Shaping a minibinder for ribosomal protein bL9

An arginine projects from a helix of the target, the large ribosomal subunit protein bL9 from Actinomycetes, and meets both glutamates and an aromatic ring on a 79-residue minibinder. Every structure here is computed, and every effect on binding is a model's judgment of the interface rather than a measurement.

Target sequence: MKVILTHEVSNLGAPGDVVEVKPGYARNFLFRRGLATQWTKGAQKQVDALAAGRQARAVKSLEEAQSVKGNLEAKTYSVSAHASDSGRLFGAVTSKEIAEAVAADGGLQIDRRTVEIPDPIKSTGPATALVRLHPEVQATVQLEVVAG

Starting binder: GSEAEENRRLARWLEEQAAKHKYNMEKYRRLAKEAYERYLDEGATPARWREFVYYYRAKERYEFYYELTALFARLLREQ

Structure prediction before any mutation:
Amino acid sequence: MKVILTHEVSNLGAPGDVVEVKPGYARNFLFRRGLATQWTKGAQKQVDALAAGRQARAVKSLEEAQSVKGNLEAKTYSVSAHASDSGRLFGAVTSKEIAEAVAADGGLQIDRRTVEIPDPIKSTGPATALVRLHPEVQATVQLEVVAG
Amino acid sequence: GSEAEENRRLARWLEEQAAKHKYNMEKYRRLAKEAYERYLDEGATPARWREFVYYYRAKERYEFYYELTALFARLLREQ
Repeated sequence: MKVILTHEVSNLGAPGDVVEVKPGYARNFLFRRGLATQWTKGAQKQVDALAAGRQARAVKSLEEAQSVKGNLEAKTYSVSAHASDSGRLFGAVTSKEIAEAVAADGGLQIDRRTVEIPDPIKSTGPATALVRLHPEVQATVQLEVVAG
Repeated sequence: GSEAEENRRLARWLEEQAAKHKYNMEKYRRLAKEAYERYLDEGATPARWREFVYYYRAKERYEFYYELTALFARLLREQ
């Protein structure tokens, strides 16, 4: 017998899960306790509509973030910094300097507080930073640090 | 009849479970908001980002459970 769980059931599943169970177990335990309902095409359609509505909102948010990612990743941004003759910077590149470099090159206005620098940028040359746009989306921003 | 009475009892129990899910959803929504604010204000670190994502995904899970459980309570009351 197919049932739709209406509550979490240990070793069986979570709300919304469709499971096959023995008819006696369904009638004598699951249904009497409100832990499941009998599967019907109508009930499944309503669960699917609810899930589809949630997915549509998630897809829109994800697509917006992926568009921003594409724009940020499309170019390499030049960051000017004070450096020694060896190319070692006097101070590490800051998130503020990165956000300003992105904005200055006709790029997006990004919040400097969202710029993550996993490895400190202490020399001239190529470098990267991360911008977290969404729980599922991050942009890797390509930088060229030049002596200025 | 007794079937209608049992359906109303079970629907009431499902509504109570939905209320618990809604409470947890709202709790994790607040925790996610606070974690994101710390990420922005106290330094953009991987650890702070992971904390935000943990609470955000918990909020999403309980929101789904709330909506499903409320749906099932409504379906049961319509029988």

That arginine is the target's Arg54. Each mutant below alters the binder and is compared with the working design, the best so far, which at first is the starting binder.

Binder Ala44, in the loop between the helices, rests against target Glu116. What does A44I do?

Result: It ranks worse. Isoleucine adds target Thr114, but binder Pro46 leaves Glu116, so the extra bulk may displace the loop.

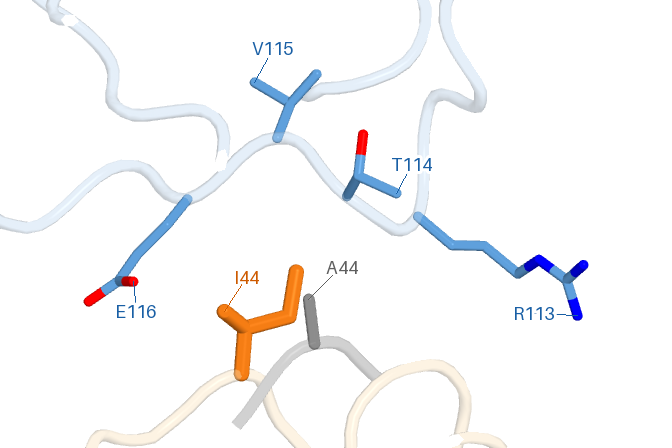
A44I beside target Thr114 and Glu116, with the old side chain gray, the new one orange and target residues blue. Each close-up shows one of several predicted models, with close polar atoms joined by dashes; the description keeps to bonds found in a majority of the models.

On the binder's first helix, Trp13 lies against target His7. How does W13F fare?

Result: It is predicted to be neutral and is not kept. The smaller ring meets target Arg33 and Gly34 instead, apparently an even trade.

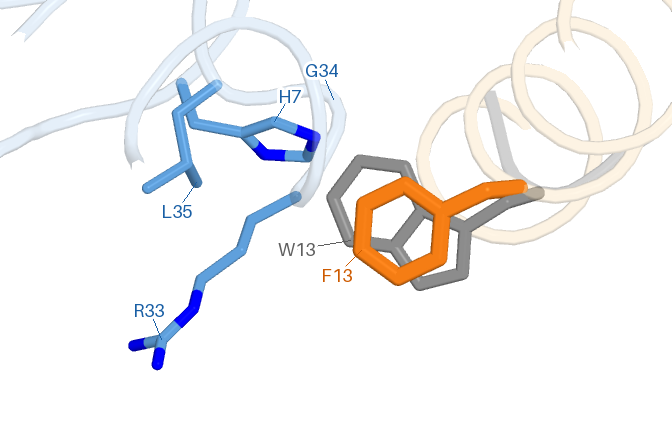
W13F with target His7, Arg33 and Gly34.

On the second helix, binder Thr69 grazes target Thr6, and Leu71 covers target Gln46 and Val47. What about T69N+L71Y?

Result: The pair is expected to reduce affinity. Asn69 hydrogen-bonds to the Thr6 backbone, while Tyr71 loses Val47. That lost nonpolar contact may be the cost, though neither substitution is tested alone.

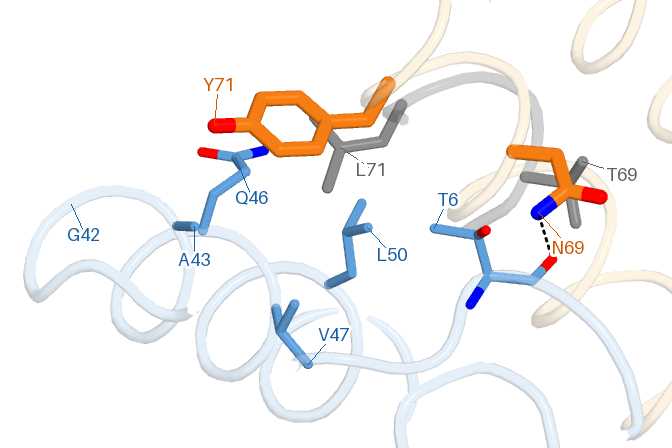
T69N+L71Y with target Thr6, Gln46 and Val47.

Binder Tyr65 contacts target Ala14 and Pro15, while Phe72 sits on target Ile4, Thr6 and Val47. Does Y65F+F72W change the prediction?

Result: The rank is about the same. Phe65 retains only Pro15, and Trp72 extends to target Thr37 and Ala43, with no net advantage.

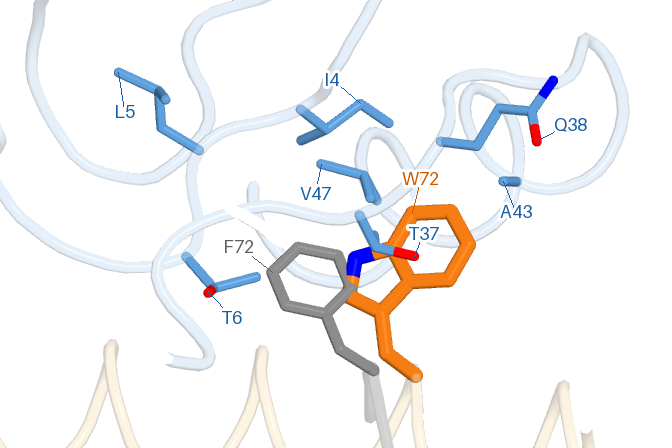
F72W among target Ile4, Thr6, Thr37, Ala43 and Val47.

Binder Arg74 only brushes target Gln46. What follows from R74F?

Result: Predicted binding is essentially unchanged. Phenylalanine finds no stable partner, suggesting a peripheral position.

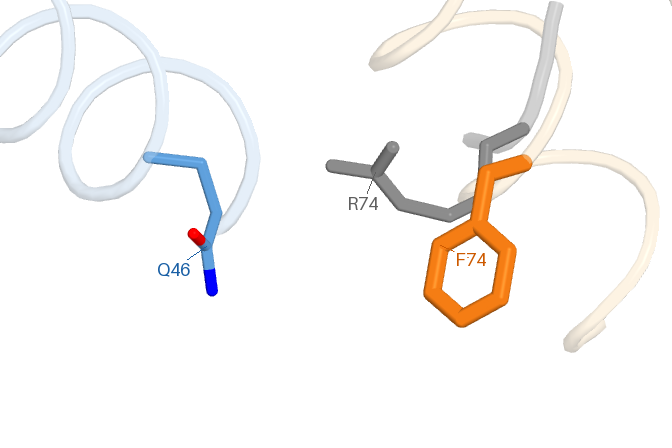
R74F near target Gln46.

What if F72H puts a polar ring where binder Phe72 meets target Ile4, Thr6 and Val47?

Result: The mutant ranks level with the working design. Histidine gives up Ile4 and Val47 but hydrogen-bonds to target Thr6 and the Ala36 backbone, which plausibly compensates.

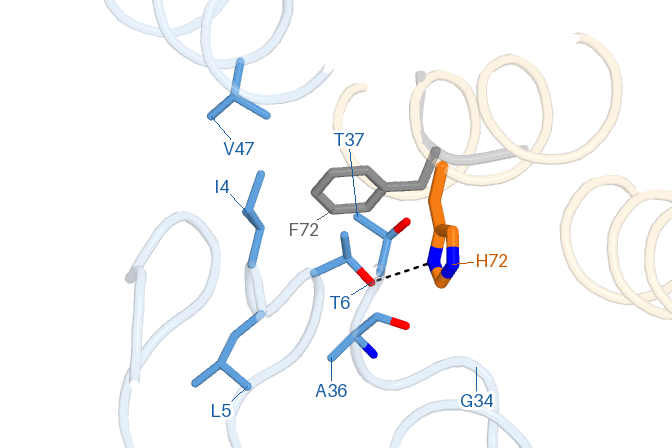
F72H with target Thr6, Gly34, Ala36 and Thr37.

Binder Trp49 lies against target Arg132 and His134, and Phe52 skims target Pro135. How does W49Q+F52Y compare?

Result: It is far less likely to bind, by the model. Tyr52 settles on Pro135, but Gln49 hardly reaches the target, and binder Tyr39, Pro46 and Val53 lose contacts. Removal of the broad indole, a good surface for arginine and histidine, is the likelier cause, although it is not isolated.

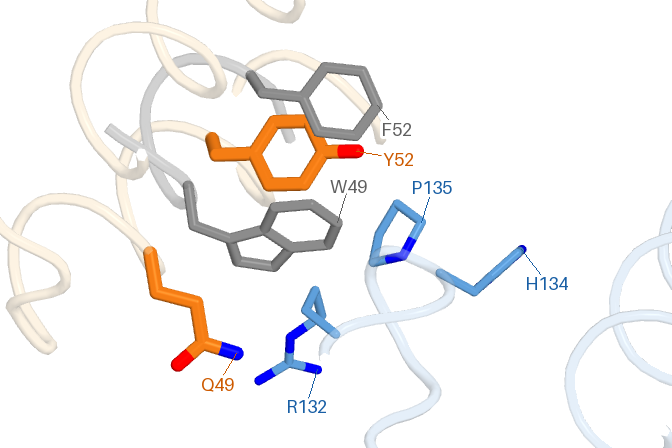
W49Q+F52Y with target Arg132, His134 and Pro135.

Binder Leu10 sits at the fringe of target residues Phe31 to Gly34. Does L10V matter?

Result: It is predicted to be neutral. Valine touches Gly34, and there was probably little packing to lose.

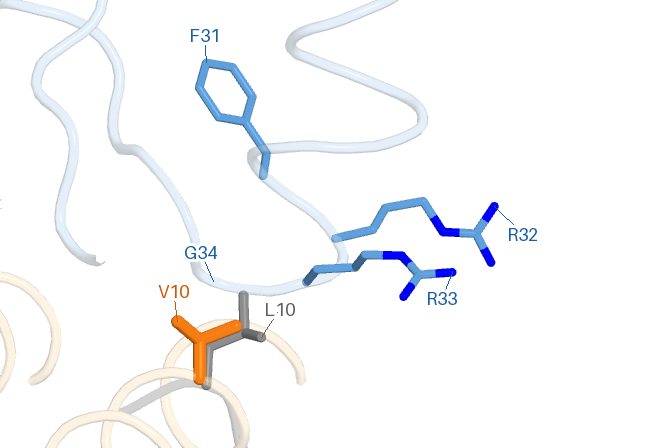
L10V beside target Phe31 to Gly34.

Binder Leu14 lightly touches target Thr6 and Gly34, Ala44 meets target Glu116, and Leu68 nestles among target Pro15, Val47 and Leu50. What does L14G+A44F+L68K do?

Result: It ranks far worse, and the model cannot place the binder reliably. Glycine may loosen the helix, phenylalanine may crowd the loop, and lysine would bring charge to a nonpolar patch. Their effects cannot be separated.

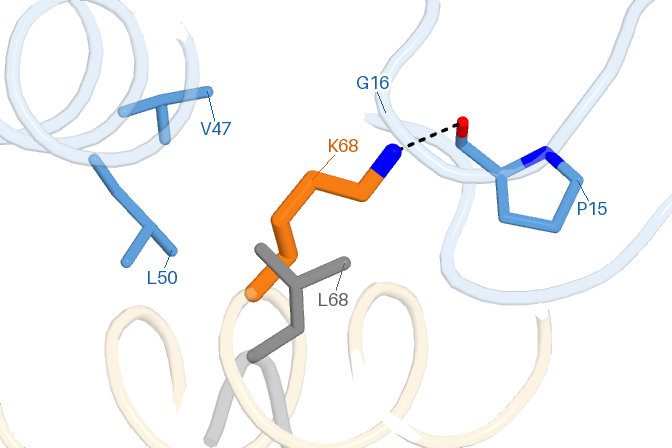
L68K with target Pro15, Val47 and Leu50.

Binder Leu40 leans on target Arg113, Tyr65 on target Ala14 and Pro15, and Leu68 on that same nonpolar patch. And L40M+Y65W+L68E?

Result: It is predicted to be strongly deleterious, again without a dependable binding geometry. Both triple mutants put a charge at binder position 68, which suggests, without proving, that it should stay hydrophobic.

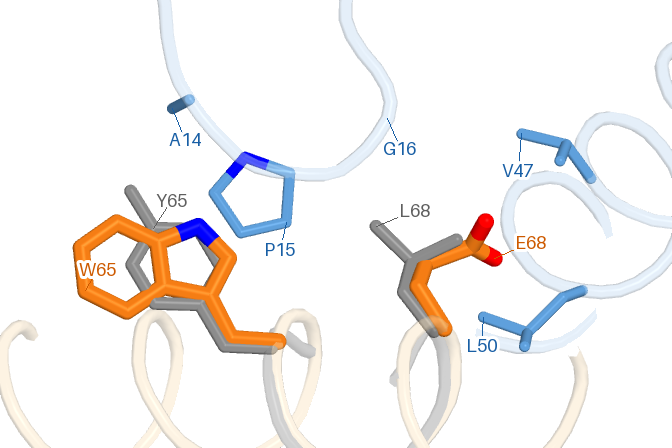
Y65W+L68E, overlaid on the working design's pose, with target Ala14, Pro15, Val47 and Leu50.

Binder Arg9 just reaches target Arg32, and Phe64 rests on target Arg54. Where does R9P+F64W rank?

Result: It ranks better and becomes the working design. Pro9 has no lasting contact, whereas Trp64 spans target Pro15, Leu50, Ala51 and Arg54 and hydrogen-bonds to the Pro15 backbone. The larger ring is a plausible contributor, but the substitutions arrive together.

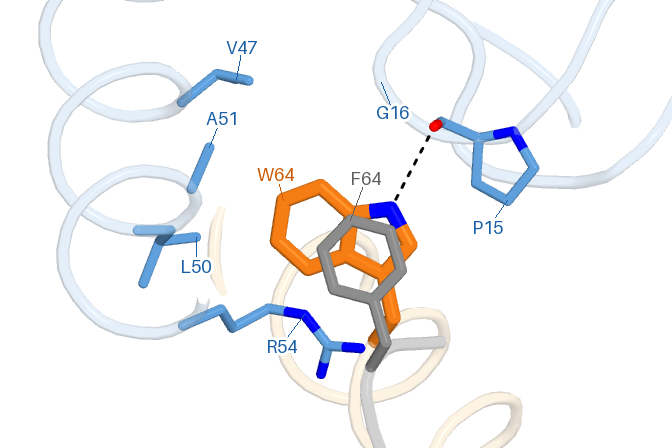
F64W with target Pro15, Leu50, Ala51 and Arg54.

Binder Leu40 now touches target Arg113 and Thr114. What happens with L40R+W64F, which also replaces that wide-reaching tryptophan?

Result: The rank hardly moves, so Leu40 and Trp64 stay. Arg40 keeps its packing despite the like charge of Arg113, Phe64 holds Pro15 and Arg54, and binder Tyr39 gains contacts with target Thr114 and Glu116. Either these changes offset each other, or tryptophan matters less than its contacts imply.

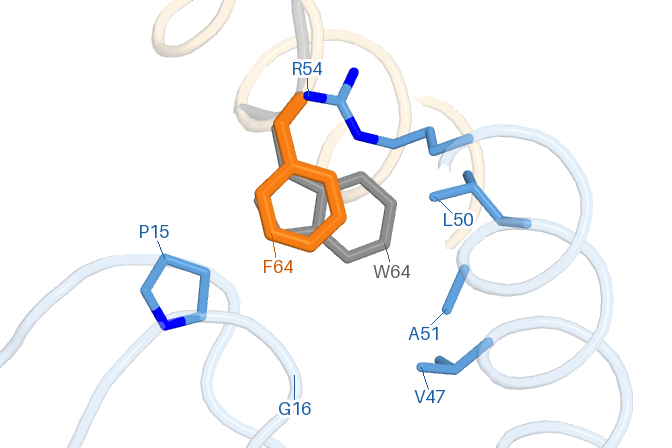
W64F with target Pro15 and Arg54.

Binder Asp41 forms a salt bridge with target Arg113, and Tyr56 lies on target Pro135. What is the effect of D41T+Y56N?

Result: No real change in affinity is expected. The bridge disappears and Asn56 scarcely meets Pro135, so both contacts seem dispensable here.

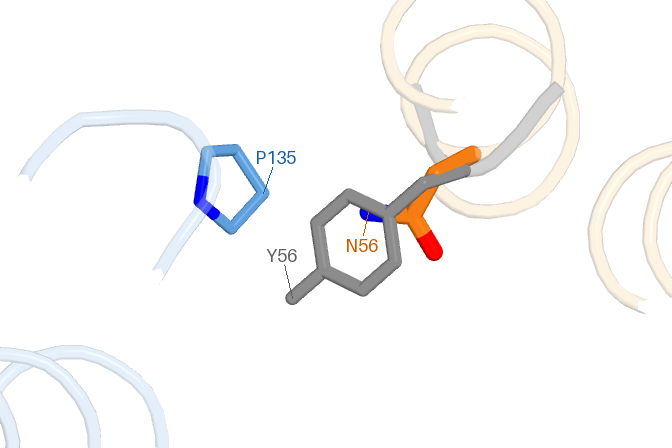
Y56N near target Pro135.

Binder Leu10 and His21 make glancing contact with target Phe31 and His7 respectively, and Pro46 presses on target Glu116. How does L10D+H21D+P46A fare?

Result: It is predicted to be beneficial, and all three substitutions are carried forward. Asp21 hydrogen-bonds to His7, while Asp10 has no steady partner. The Ala46 backbone bonds to Glu116, probably through the amide hydrogen that proline lacks. Either new bond could contribute.

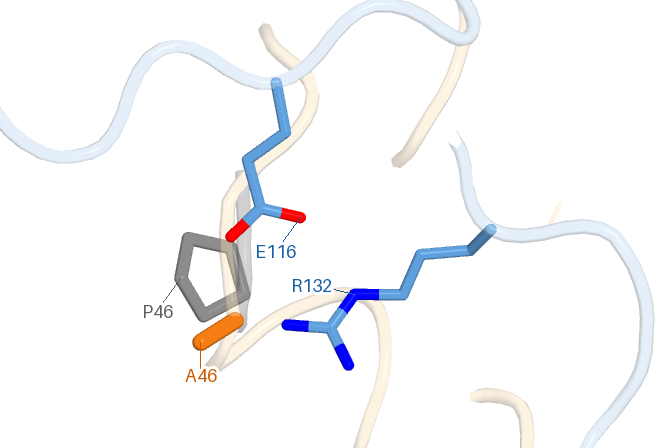
P46A with target Glu116 and Arg132.

With binder Asp21 hydrogen-bonded to target His7, does D21N make a difference?

Result: The mutant ranks worse, and Asp21 stays. Asparagine still bonds to His7, so the negative charge probably matters, perhaps by making a stronger acceptor.

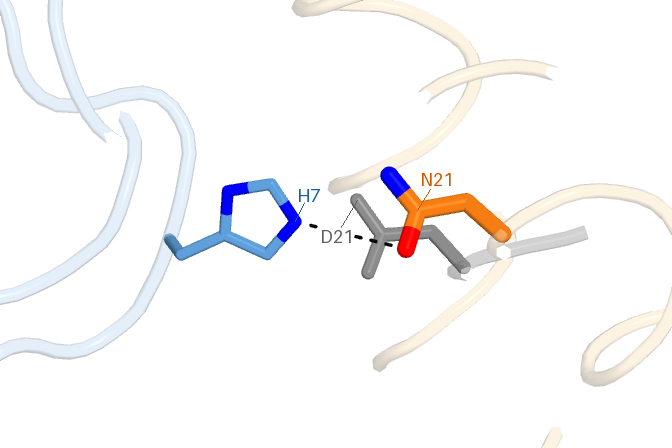
D21N beside target His7.

Binder Pro9 makes no consistent target contact. What does the reversal P9R bring?

Result: It is expected to enhance affinity and joins the working design. Arg9 lies near target Arg27, a like charge, which does not explain the gain. Removing proline may steady the first helix, whose Asp10 now forms a salt bridge with Arg27. This also hints that F64W drove the earlier paired gain.

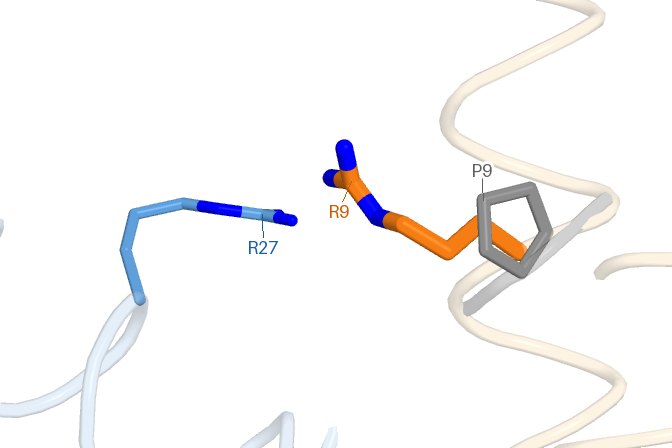
P9R near target Arg27.

Binder Asp10 pairs with target Arg27, while Phe52 and Leu76 graze target Pro135 and Thr37 respectively. What comes of D10N+F52L+L76I?

Result: It ranks about the same and is not adopted. Asn10 lies on target Phe31, Leu52 has no stable contact, and Ile76 remains marginal. Binder Glu6 takes over the bridge to Arg27, possibly covering the loss.

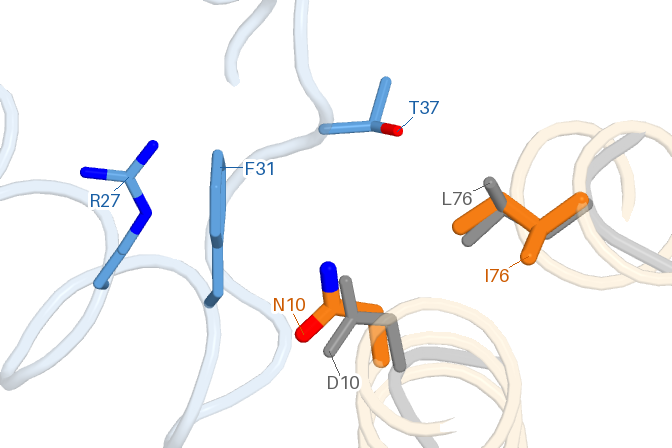
D10N+L76I with target Arg27, Phe31 and Thr37.

The best design overall is the starting binder with L10D+H21D+P46A+F64W. It ranks far better than the start, and its interface is predicted with confidence.

Final binder: GSEAEENRRDARWLEEQAAKDKYNMEKYRRLAKEAYERYLDEGATAARWREFVYYYRAKERYEWYYELTALFARLLREQ

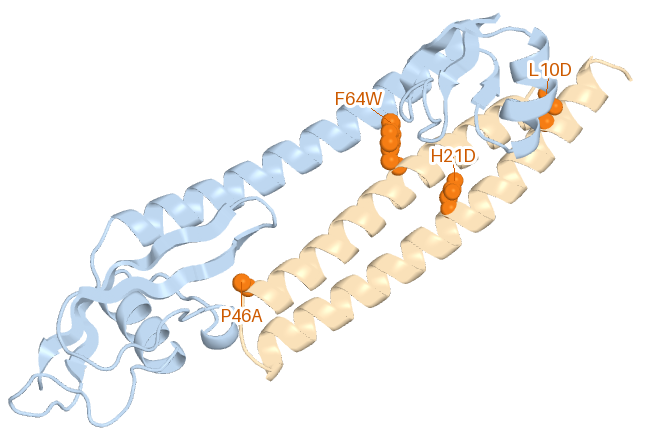
The final complex, with the target pale blue, the binder pale orange and side chains that differ from the start as orange spheres.

The predictions favor a hydrophobic face on the binder's second helix: Leu68 on target Pro15 and Val47, Leu71 beside it, and an aromatic residue at 64, possibly best as tryptophan, against target Arg54, which also pairs with binder Glu63. They also favor keeping binder Trp49 on target Arg132 and His134. These preferences rest on combined substitutions. The cleaner evidence supports aspartate over asparagine at binder position 21, facing target His7, and alanine over isoleucine at 44. A free backbone amide at 46 appears to suit target Glu116.

Binder positions 10, 13, 41, 56, 72 and 74 tolerate the replacements tried. By the model, the things to avoid are charge at 68, loss of the large ring at 49, bulk at 44, the combination T69N+L71Y, and proline at 9 in the first helix.